Q: The target is a bacterial DUF1499 domain-containing protein, with this sequence: MTLFAGTRPDNLGVYSGRLAPCPNSPNCVSSYSQDAQHGIASLSYDSEPKTAIRLTPRSAIANLKQIIESMPRTNIVKEEENYLYAEFTSKIMGYVDDVEFYVDEEANAIQVRSASRLGESDLGVNRERVETIREKLNELKTNT

The starting antibody Fv, numbered sequentially along its heavy (H:) and light (L:) chains, is: VH: QVQLQESGPGLVKPSQTLSLTCSFSGFSLSTSGTASGWIRQPSGKGLEWLAYILDDNTKLYNPSLKSRLTISKDTSKNQVSLKITSVTAADTAVYFCARAAEEDLGYWGQGTLVTVSS VL: DIQMTQSTSSLSASVGDRVTITCRASQRINDWLAWYQQKPGKAVKLLIYYEDDLASGVPSRFSGSGSGTDYTLTISSLQQEDFATYFCQQGNGYTRTFGQGTKLEIK

Computed backbone of the complex, before any changes:
């Protein structure tokens, strides 16, 4: 654990069918947030059914795990059939961001939250991370 | 260019409080995603990290010195300050301020010597 | 508290030499290891972070290697401007701790 790692939050996980809201600080994005600062699109679940193997929660989580394990400085902390939690550590300072994925079958979407533990602004890193994961998911679909 | 300039008393008597100020230019302390702090080097010895303060005002202290240290920042003056209480000869060192960020790698000042002597 | 040891305090070399500086941690630091360059009258400069990544603007003759507790900084072809003191620094744990430094001098 680095000096700038902070403390793992105690509000991680799925409660009442939702991931935790973002705090007021700008270093958080969530697919549940509607404001421009914190909002980000959910990830596709069961998209493009005409081209690919039908997704289940387990297979969606497996795809995310594979993608995250291919990315630098990651640690899978918790893996469940419909939930994945990983830590991402920044390259220079060693800040830790907590990234959660929840397969929300009612919304037909993978809900996502990416949040830094310390600091005020993340300079867009949490948003960029989620968009990189979205791109890699799309590449995985088109290559199969 | 990012520049850091330490300012200190030069000479401090034992048991007094040592106060240091770091002034930044070419960079604003209100810029997000940075940590600013202090490192010292006693003569002929290695470097010792003292404290960092983050953009969200989170303060991180060296545990061996924590009870004697206070770090603060003044974003309007673009300054970071450190106080060390109850100084002794062991606190004689060159004091460096430093800044670190993911996009703008670690910058250190040139240092200011503080001597603790009666 | 994680102690960092640089076993060599002073090293003499000539321009063009390949130089290796070593650093040992008292416990595993998971590659959270940085290297700094210190010259008299100049600001300390970050060279390497996360064990082997070059900081922006650092010449490619500098490289880092190692894992676990044993880490090295290598200068592949020493230049006149490389004569300085080099410090390793660990960023794993509750504090940041530094090695004692290795002074690289002209032979």
């Amino acid at each position: 654990m680095t000096l700038f790692a902070g403390t793992r939050p105690d509000n991680l996980g799925v409660y009442s069918g939702r991931l935790a809201p973002c705090p007021n600080s700008p270093n958080c994005v969530s697919s549940y947030s509607q404001d421009a600062q914190h909002g980000i699109a959910s990830l596709s679940y069961d998209s493009e059914p005409k081209t690919a193997i039908r997704l289940t929660p387990r297979s969606a989580i497996a795809n995310l795990k594979q993608i995250i394990e291919s990315m630098p400085r990651t640690n899978i902390v918790k893996e469940e059939e419909n939930y994945l939690y990983a830590e991402f550590t920044s390259k220079i300072m060693g800040y830790v961001d907590d990234v959660e994925f929840y397969v929300d079958e009612e919304a037909n979407a993978i809900q996502v939250r990416s949040a830094s533990r310390l600091g005020e602004s993340d300079l867009g890193v949490n948003r960029e991370r989620v968009e990189t994961i979205r791109e890699k998911l799309n590449e995985l679909k088109t290559n199969t | 260019q990012v520049q850091l300039q330490e300012s200190g008393p030069g000479l401090v008597k034992p048991s007094q409080t040592l106060s240091l100020t770091c002034s930044f230019s070419g960079f604003s302390l209100s810029t997000s995603g940075t940590a600013s702090g202090w490192i010292r080097q006693p003569s002929g010895k290695g470097l010792e990290w003292l404290a960092y303060i983050l953009d969200d005002n989170t303060k991180l202290y060296n545990p061996s010195l924590k009870s004697r240290l206070t770090i603060s920042k003044d974003t309007s003056k673009n300054q970071v300050s450190l106080k060390i209480t109850s100084v002794t000869a062991a606190d004689t060192a060159v004091y460096f301020c430093a800044r670190a960020a993911e996009e703008d790698l670690g910058y250190w000042g040139q240092g200011t010597l503080v001597t603790v002597s009666s | 508290d994680i102690q960092m040891t640089q076993s060599t305090s002073s090293l003499s070399a000539s321009v063009g030499d390949r130089v290796t500086i070593t650093c040992r941690a008292s416990q595993r630091i998971n590659d959270w290891l940085a290297w700094y360059q210190q010259k008299p009258g100049k600001a300390v400069k970050l060279l390497i972070y996360y064990e082997d990544d070059l900081a922006s603007g650092v010449p490619s003759r500098f490289s880092g290697s190692g894992s676990g507790t044993d880490y090295t900084l290598t200068i592949s072809s020493l230049q006149q401007e490389d004569f300085a003191t080099y410090f390793c620094q660990q960023g794993n744990g509750y504090t940041r701790t530094f090695g004692q430094g290795t002074k690289l001098e002209i032979k």

A: Every structure and binding outcome discussed here is a computational prediction, not a measurement.

Q: In the first round, what's the binding outcome of L:N92Y/L:T95S?

A: A predicted improvement, so this becomes the parent sequence. Both positions lie in CDR-L3. L:Asn92 grazes target Met1, while the larger tyrosine also brushes Thr2 and Leu3. Position 95 stays in faint contact with target Leu3. Elsewhere, L:Tyr50 gains contact with target Lys91, and L:Gly93 loses a backbone hydrogen bond to target Met1. These small shifts don't clearly explain the gain, and neither mutation can be credited alone.

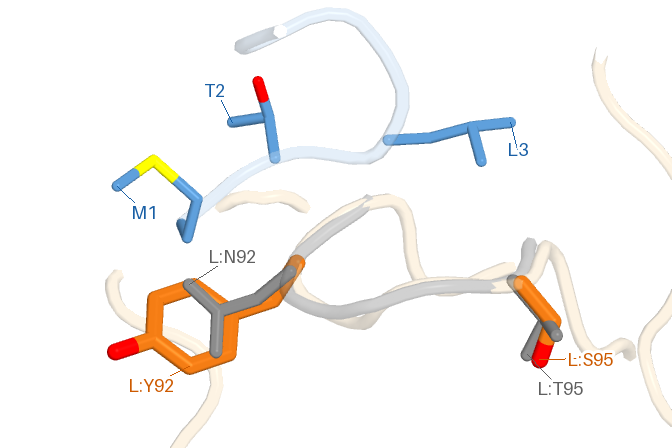
L:N92Y/L:T95S, with old side chains in gray, new ones in orange, and target Met1, Thr2 and Leu3 in blue. The close-ups each come from a single predicted structure, whose polar contacts are dashed; only those that persist from model to model count as bonds in the text.

Q: How does H:D56P fare against the target compared with the parent sequence?

A: It fares worse in the prediction and is dropped. In CDR-H2, H:Asp56 hydrogen-bonds to the backbone of target Gly119 and rests against Gly119 and Glu120. The proline cannot be placed reliably, so its contacts are unknown. Its side chain cannot form that hydrogen bond and its ring restricts the backbone, either of which could matter.

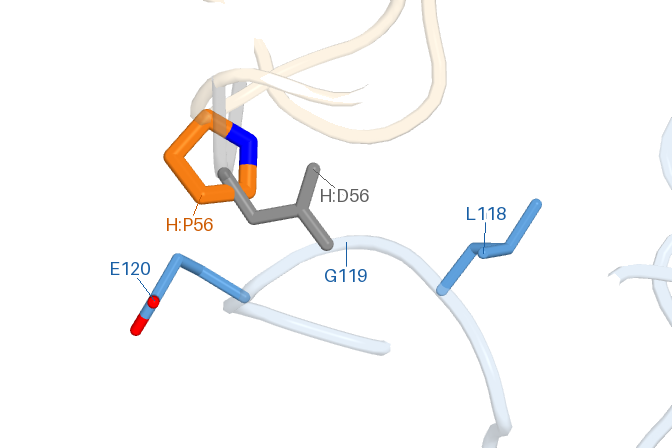
H:D56P beside target Leu118, Gly119 and Glu120.

Q: Gain, loss or no change from H:G33R?

A: A predicted gain, and it joins the parent sequence. H:Gly33 in CDR-H1 only skims target Ser121. Arginine lies against target Tyr95 and Asp122, forms a salt bridge with Asp97 and hydrogen-bonds to Ser116. Its length and positively charged tip appear well suited to this acidic, polar patch. Neighboring H:Ser32 also picks up target Leu123, though H:Glu102 loses its packing against target Ser90 and a hydrogen bond to the Lys91 backbone.

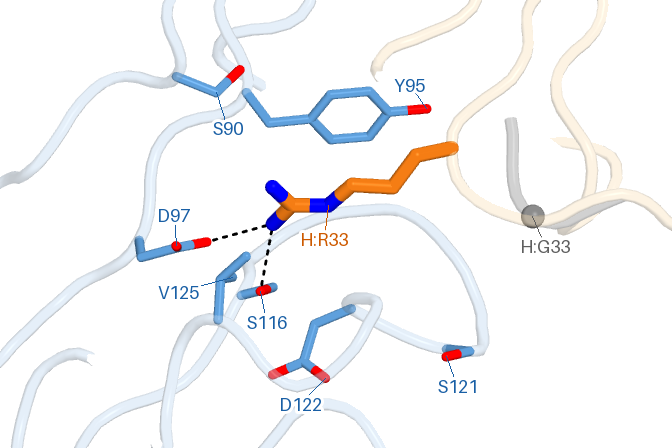
H:G33R among target Tyr95, Asp97, Ser116, Ser121 and Asp122.

Q: Can I order H:R33H/L:G91Q without worrying about losing binding?

A: No, binding is predicted to drop, so the parent sequence stands. Histidine keeps the contacts with target Tyr95 and Asp122, but it is shorter and mostly uncharged, and the links to Asp97 and Ser116 disappear. In CDR-L3, glutamine at 91 trades glycine's faint contacts with target Thr2 and Leu3 for equally faint ones with Thr2 and Ile92. The lost polar bonds are a plausible cause, though the glutamine may contribute.

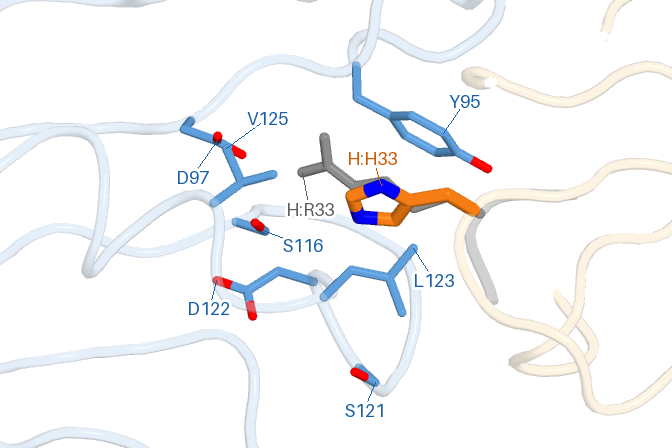
H:R33H with target Tyr95, Asp97, Ser116 and Asp122.

Q: What's the binding outcome of H:R33G/H:A100Q?

A: A predicted reduction, and neither mutation is kept. Glycine at 33 gives up the salt bridge and hydrogen bond, leaving only glancing contact with target Met93, Tyr95 and Ser121. In CDR-H3, glutamine at 100 sits against target Met93 as alanine does. Both rounds that remove H:Arg33 lose ground, which suggests that it matters, although each carries a second mutation.

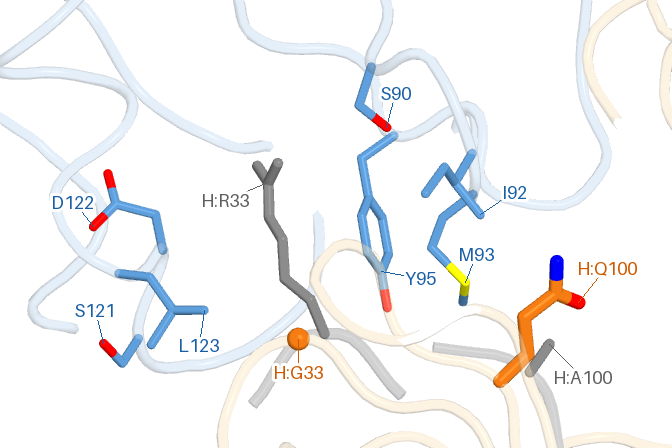
H:R33G/H:A100Q near target Met93, Tyr95 and Ser121.

Q: How does H:A100I compare with the parent sequence?

A: It is predicted to fare about equally, so alanine stays. Isoleucine keeps the contact with target Met93 and adds Ile92, while H:Glu102 regains its hydrogen bond to the target Lys91 backbone. A larger hydrophobic side chain seems to fit beside these nonpolar residues, but the added contact brings no clear benefit.

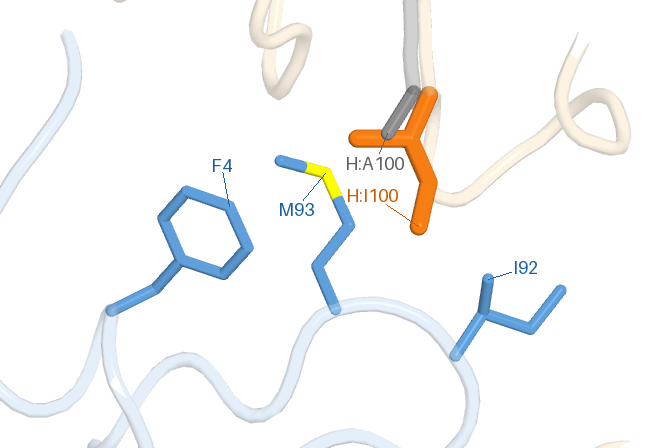
H:A100I with target Phe4, Ile92 and Met93.

Q: Gain, loss or no change from L:Y49W/L:Y94R?

A: No meaningful change in predicted binding, and the parent sequence is retained. Framework position 49 leans on target Ile92 with either aromatic ring. In CDR-L3, arginine at 94 keeps tyrosine's contact with target Met1 and adds a hydrogen bond to the Gly6 backbone. L:Tyr92 gains a backbone hydrogen bond with target Thr2, but H:Glu103 loses its packing against target Leu123. These changes may offset one another.

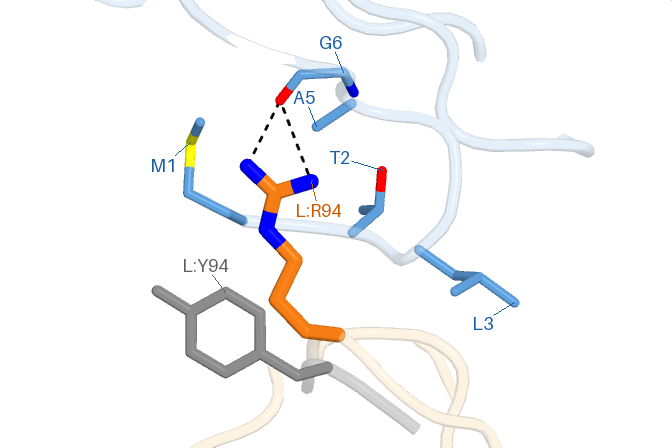
L:Y94R alongside target Met1, Thr2, Leu3, Ala5 and Gly6.

Q: Can I order H:A101W/L:Y49M and expect to keep binding?

A: No, predicted binding falls sharply, and the pair is discarded. Position 101 in CDR-H3 scarcely reaches target Ile92 and Met93 as either alanine or tryptophan. Methionine at light-chain 49 meets target Ile92 as tyrosine does. The contacts don't explain so large a loss. The bulky tryptophan might disturb its loop, or the aromatic ring at 49 might matter.

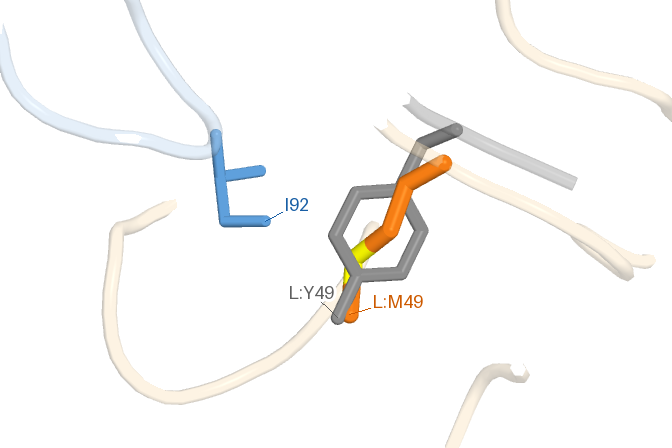
L:Y49M next to target Ile92.

Q: What does H:L60F do to binding?

A: No meaningful shift is predicted, so leucine remains. Both side chains at this CDR-H2 position cover target Leu3 and Phe4, suggesting that this hydrophobic patch accepts either an aliphatic or an aromatic partner. Elsewhere, H:Glu102 gains a hydrogen bond to the target Lys91 backbone, while H:Leu54 loses its packing against target Tyr95.

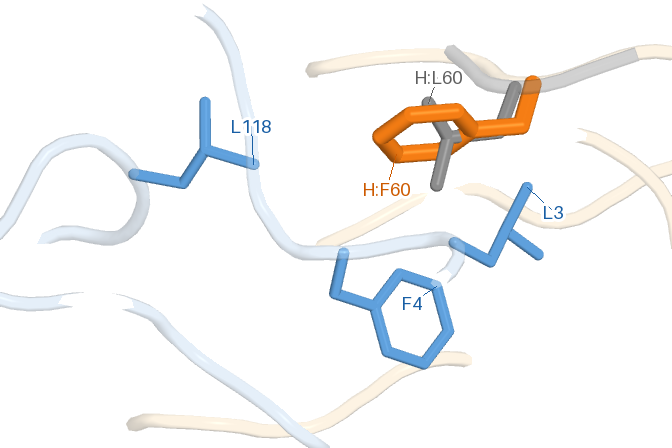
H:L60F with target Leu3, Phe4 and Leu118.

Q: How does H:D56T/L:Y49R fare compared with the parent sequence?

A: It fares far worse in the prediction and is set aside. Threonine at heavy-chain 56 still touches target Gly119, but lacks aspartate's hydrogen bond to it and the contact with Glu120. Its neighbors loosen too: H:Leu54 loses target Tyr95 and Leu118, and H:Asp55 loses its hydrogen bond to the target Glu120 backbone. Arginine at light-chain 49 retains the contact with target Ile92. Together with H:D56P, this suggests that aspartate helps seat CDR-H2, though the arginine's share of the loss is unknown.

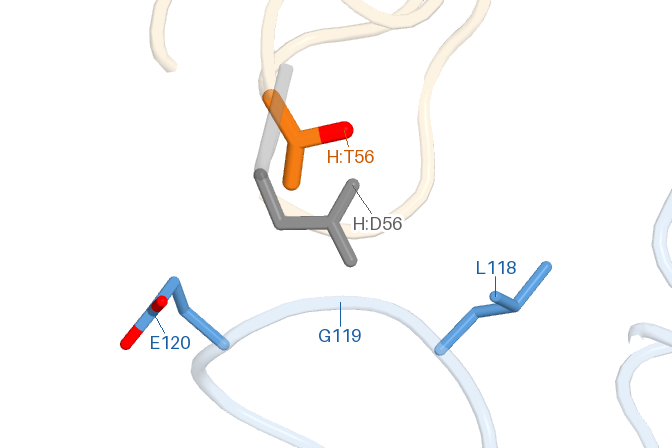
H:D56T beside target Leu118, Gly119 and Glu120.

Q: Gain, loss or no change from H:Y52F/L:Y49L?

A: A predicted loss, so both tyrosines stay. H:Tyr52 in CDR-H2 contacts target Leu3 and Phe4, whereas phenylalanine, lacking the hydroxyl, keeps only Phe4. Leucine at light-chain 49 still meets target Ile92. Reduced coverage of Leu3 could be responsible. However, every nonaromatic replacement of L:Tyr49 has accompanied a loss, always with another mutation, so the cause is unresolved.

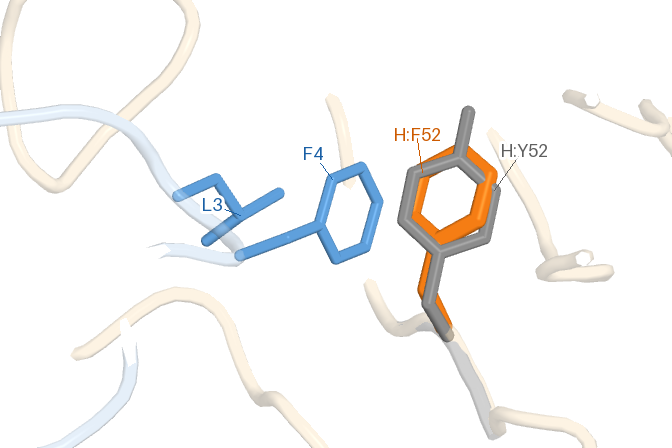
H:Y52F with target Leu3 and Phe4.

Q: Can I order H:S32A/H:E103Y without risking binding?

A: Yes, as far as the prediction goes: binding should improve, and this becomes the parent sequence. Alanine at 32 in CDR-H1 keeps serine's contacts with target Ser121 and Leu123. Tyrosine at 103 in CDR-H3 rests on Leu123, as glutamate does. Both mutations make that leucine's surroundings less polar, which may explain the gain, though neither is tested alone. H:Glu102 also gains a hydrogen bond to the target Lys91 backbone, while some packing against target Asp122, Met93 and Lys91 is lost.

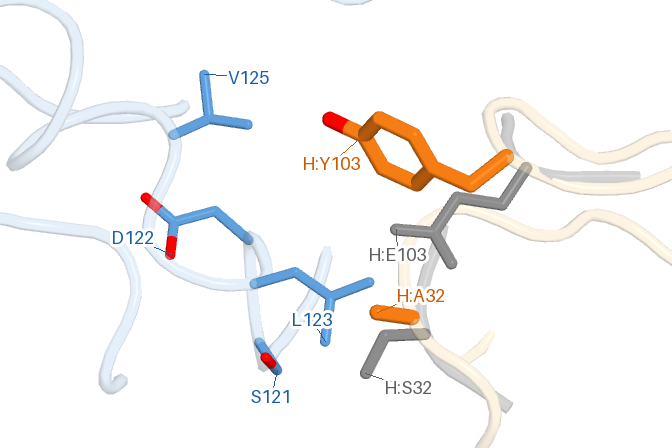
H:S32A/H:E103Y near target Ser121, Asp122, Leu123 and Val125.

Q: What's the binding outcome of H:A32M/H:A101L?

A: A large predicted reduction, so both alanines remain. Methionine at 32 only brushes target Ser121 and Leu123, where alanine sits snugly. Leucine at 101, like alanine, hardly reaches target Ile92 and Met93. Both rounds that enlarge H:Ala101 bring a steep predicted loss without adding contact there, hinting that the loop needs a small residue. The methionine may also be too long for its site.

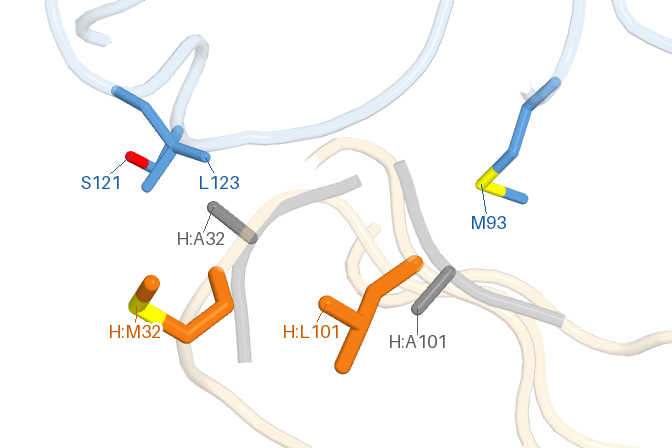
H:A32M/H:A101L with target Met93, Ser121 and Leu123.

Q: How does H:A35G fare relative to the parent sequence?

A: It is predicted to fare worse and is not kept. H:Ala35 in CDR-H1 presses against target Phe4, while glycine loses that contact and merely grazes Met93. H:Leu54 also loses target Tyr95, although other contacts form elsewhere. Removing the methyl group probably leaves a gap beside the phenyl ring, and may make the backbone more flexible.

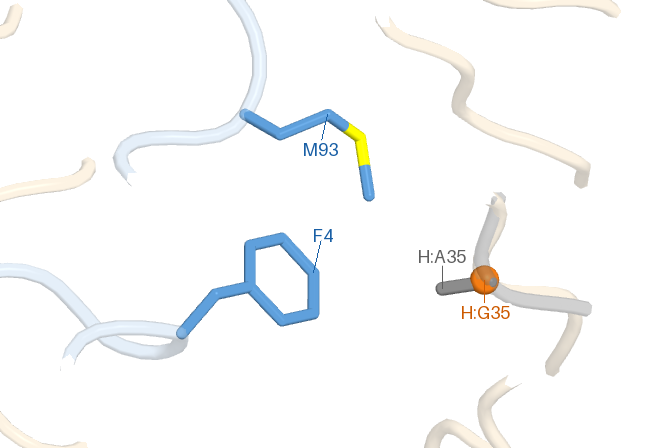
H:A35G beside target Phe4 and Met93.

Q: Gain, loss or no change from H:T58Q?

A: A predicted loss, leaving the parent sequence unchanged. H:Thr58 in CDR-H2 lies at the rim of the interface, just touching target Leu118. Glutamine makes similarly slight contact with target Arg117 and Leu118, and H:Leu54 loses its packing against target Tyr95. The effect may be indirect, through the shape of the loop.

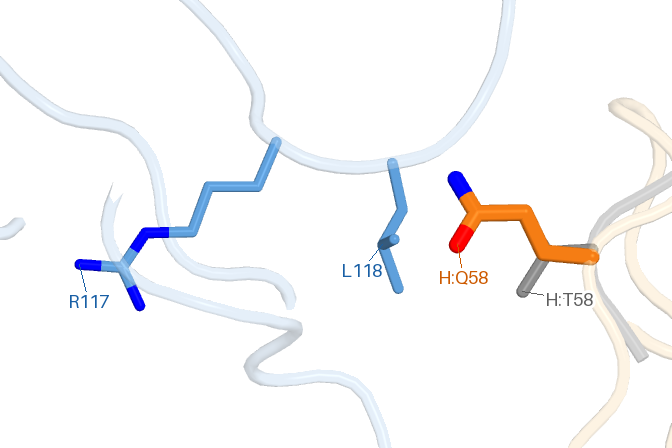
H:T58Q near target Arg117 and Leu118.

Q: Can I order H:T58I without worrying about losing binding?

A: No, binding is expected to drop, so threonine stays. Isoleucine skims target Leu118 much as threonine does, and L:Tyr92 gains a backbone hydrogen bond with target Thr2, so the contacts don't account for the loss. Since both a longer polar residue and a branched hydrophobic one do worse, threonine's small size or hydroxyl may support the loop.

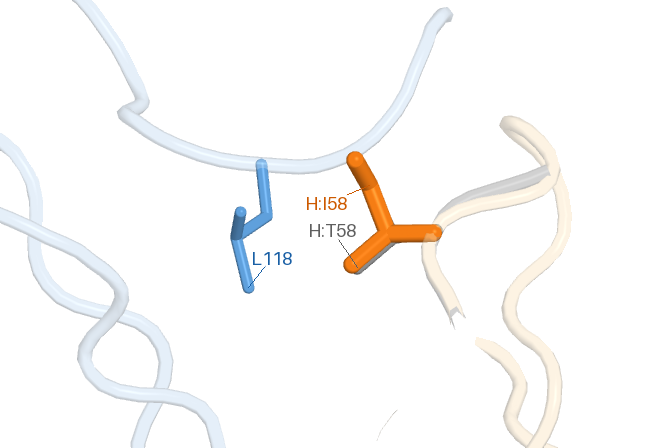
H:T58I next to target Leu118.

Q: Which design is best overall?

A: The one carrying H:S32A/H:G33R/H:E103Y and L:N92Y/L:T95S. It is predicted to bind far better than the starting design, with moderate confidence in the modelled interface. Its sequence is: VH: QVQLQESGPGLVKPSQTLSLTCSFSGFSLSTARTASGWIRQPSGKGLEWLAYILDDNTKLYNPSLKSRLTISKDTSKNQVSLKITSVTAADTAVYFCARAAEYDLGYWGQGTLVTVSS VL: DIQMTQSTSSLSASVGDRVTITCRASQRINDWLAWYQQKPGKAVKLLIYYEDDLASGVPSRFSGSGSGTDYTLTISSLQQEDFATYFCQQGYGYSRTFGQGTKLEIK

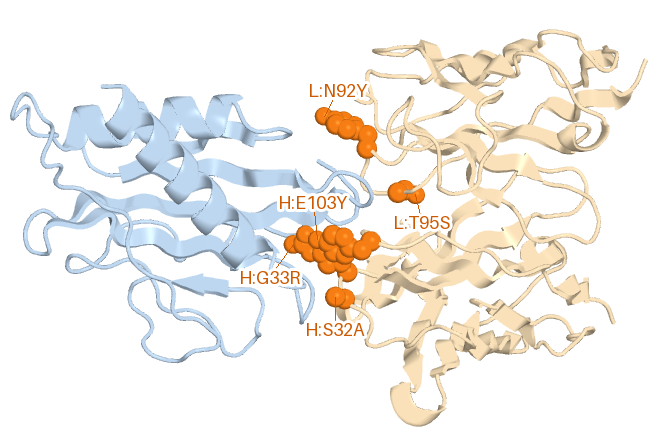
The final complex, with the target in pale blue, the binder in pale orange and side chains that differ from the start as orange spheres.

Q: What does this target want from a binder?

A: The predictions favor a long, positively charged side chain at heavy-chain 33, where arginine reaches target Asp97, Ser116 and Tyr95. That is the only improvement traced to a single mutation. Nearby, they favor H:Asp56 bonding to the target Gly119 backbone, with H:Asp55 bonding to that of Glu120, and the pairing of small H:Ala32 and aromatic H:Tyr103 around target Leu123.

In the modelled interface, target Leu3 and Phe4 are covered by a largely hydrophobic group: H:Ala35, H:Trp49, H:Tyr52, H:Leu54, H:Leu60 and L:Arg96. The favored L:Tyr92 and L:Ser95 pair sits at its edge. H:Glu102 hydrogen-bonds to target Ser90 and the backbone from Lys91 to Met93. Target Lys91 also meets L:Trp32 and forms a salt bridge with L:Asp53, while L:Tyr49 covers target Ile92. Several of these binder residues are never varied, so their importance is inferred from contacts alone.

Extra hydrophobic bulk at heavy-chain 60 or 100 is tolerated without predicted benefit. The predictions argue against replacing H:Arg33, H:Asp56 or H:Thr58, or trimming H:Ala35 to glycine. More tentatively, because the evidence comes from paired mutations, they favor keeping H:Tyr52, small residues at heavy-chain 32 and 101, and an aromatic ring at light-chain 49.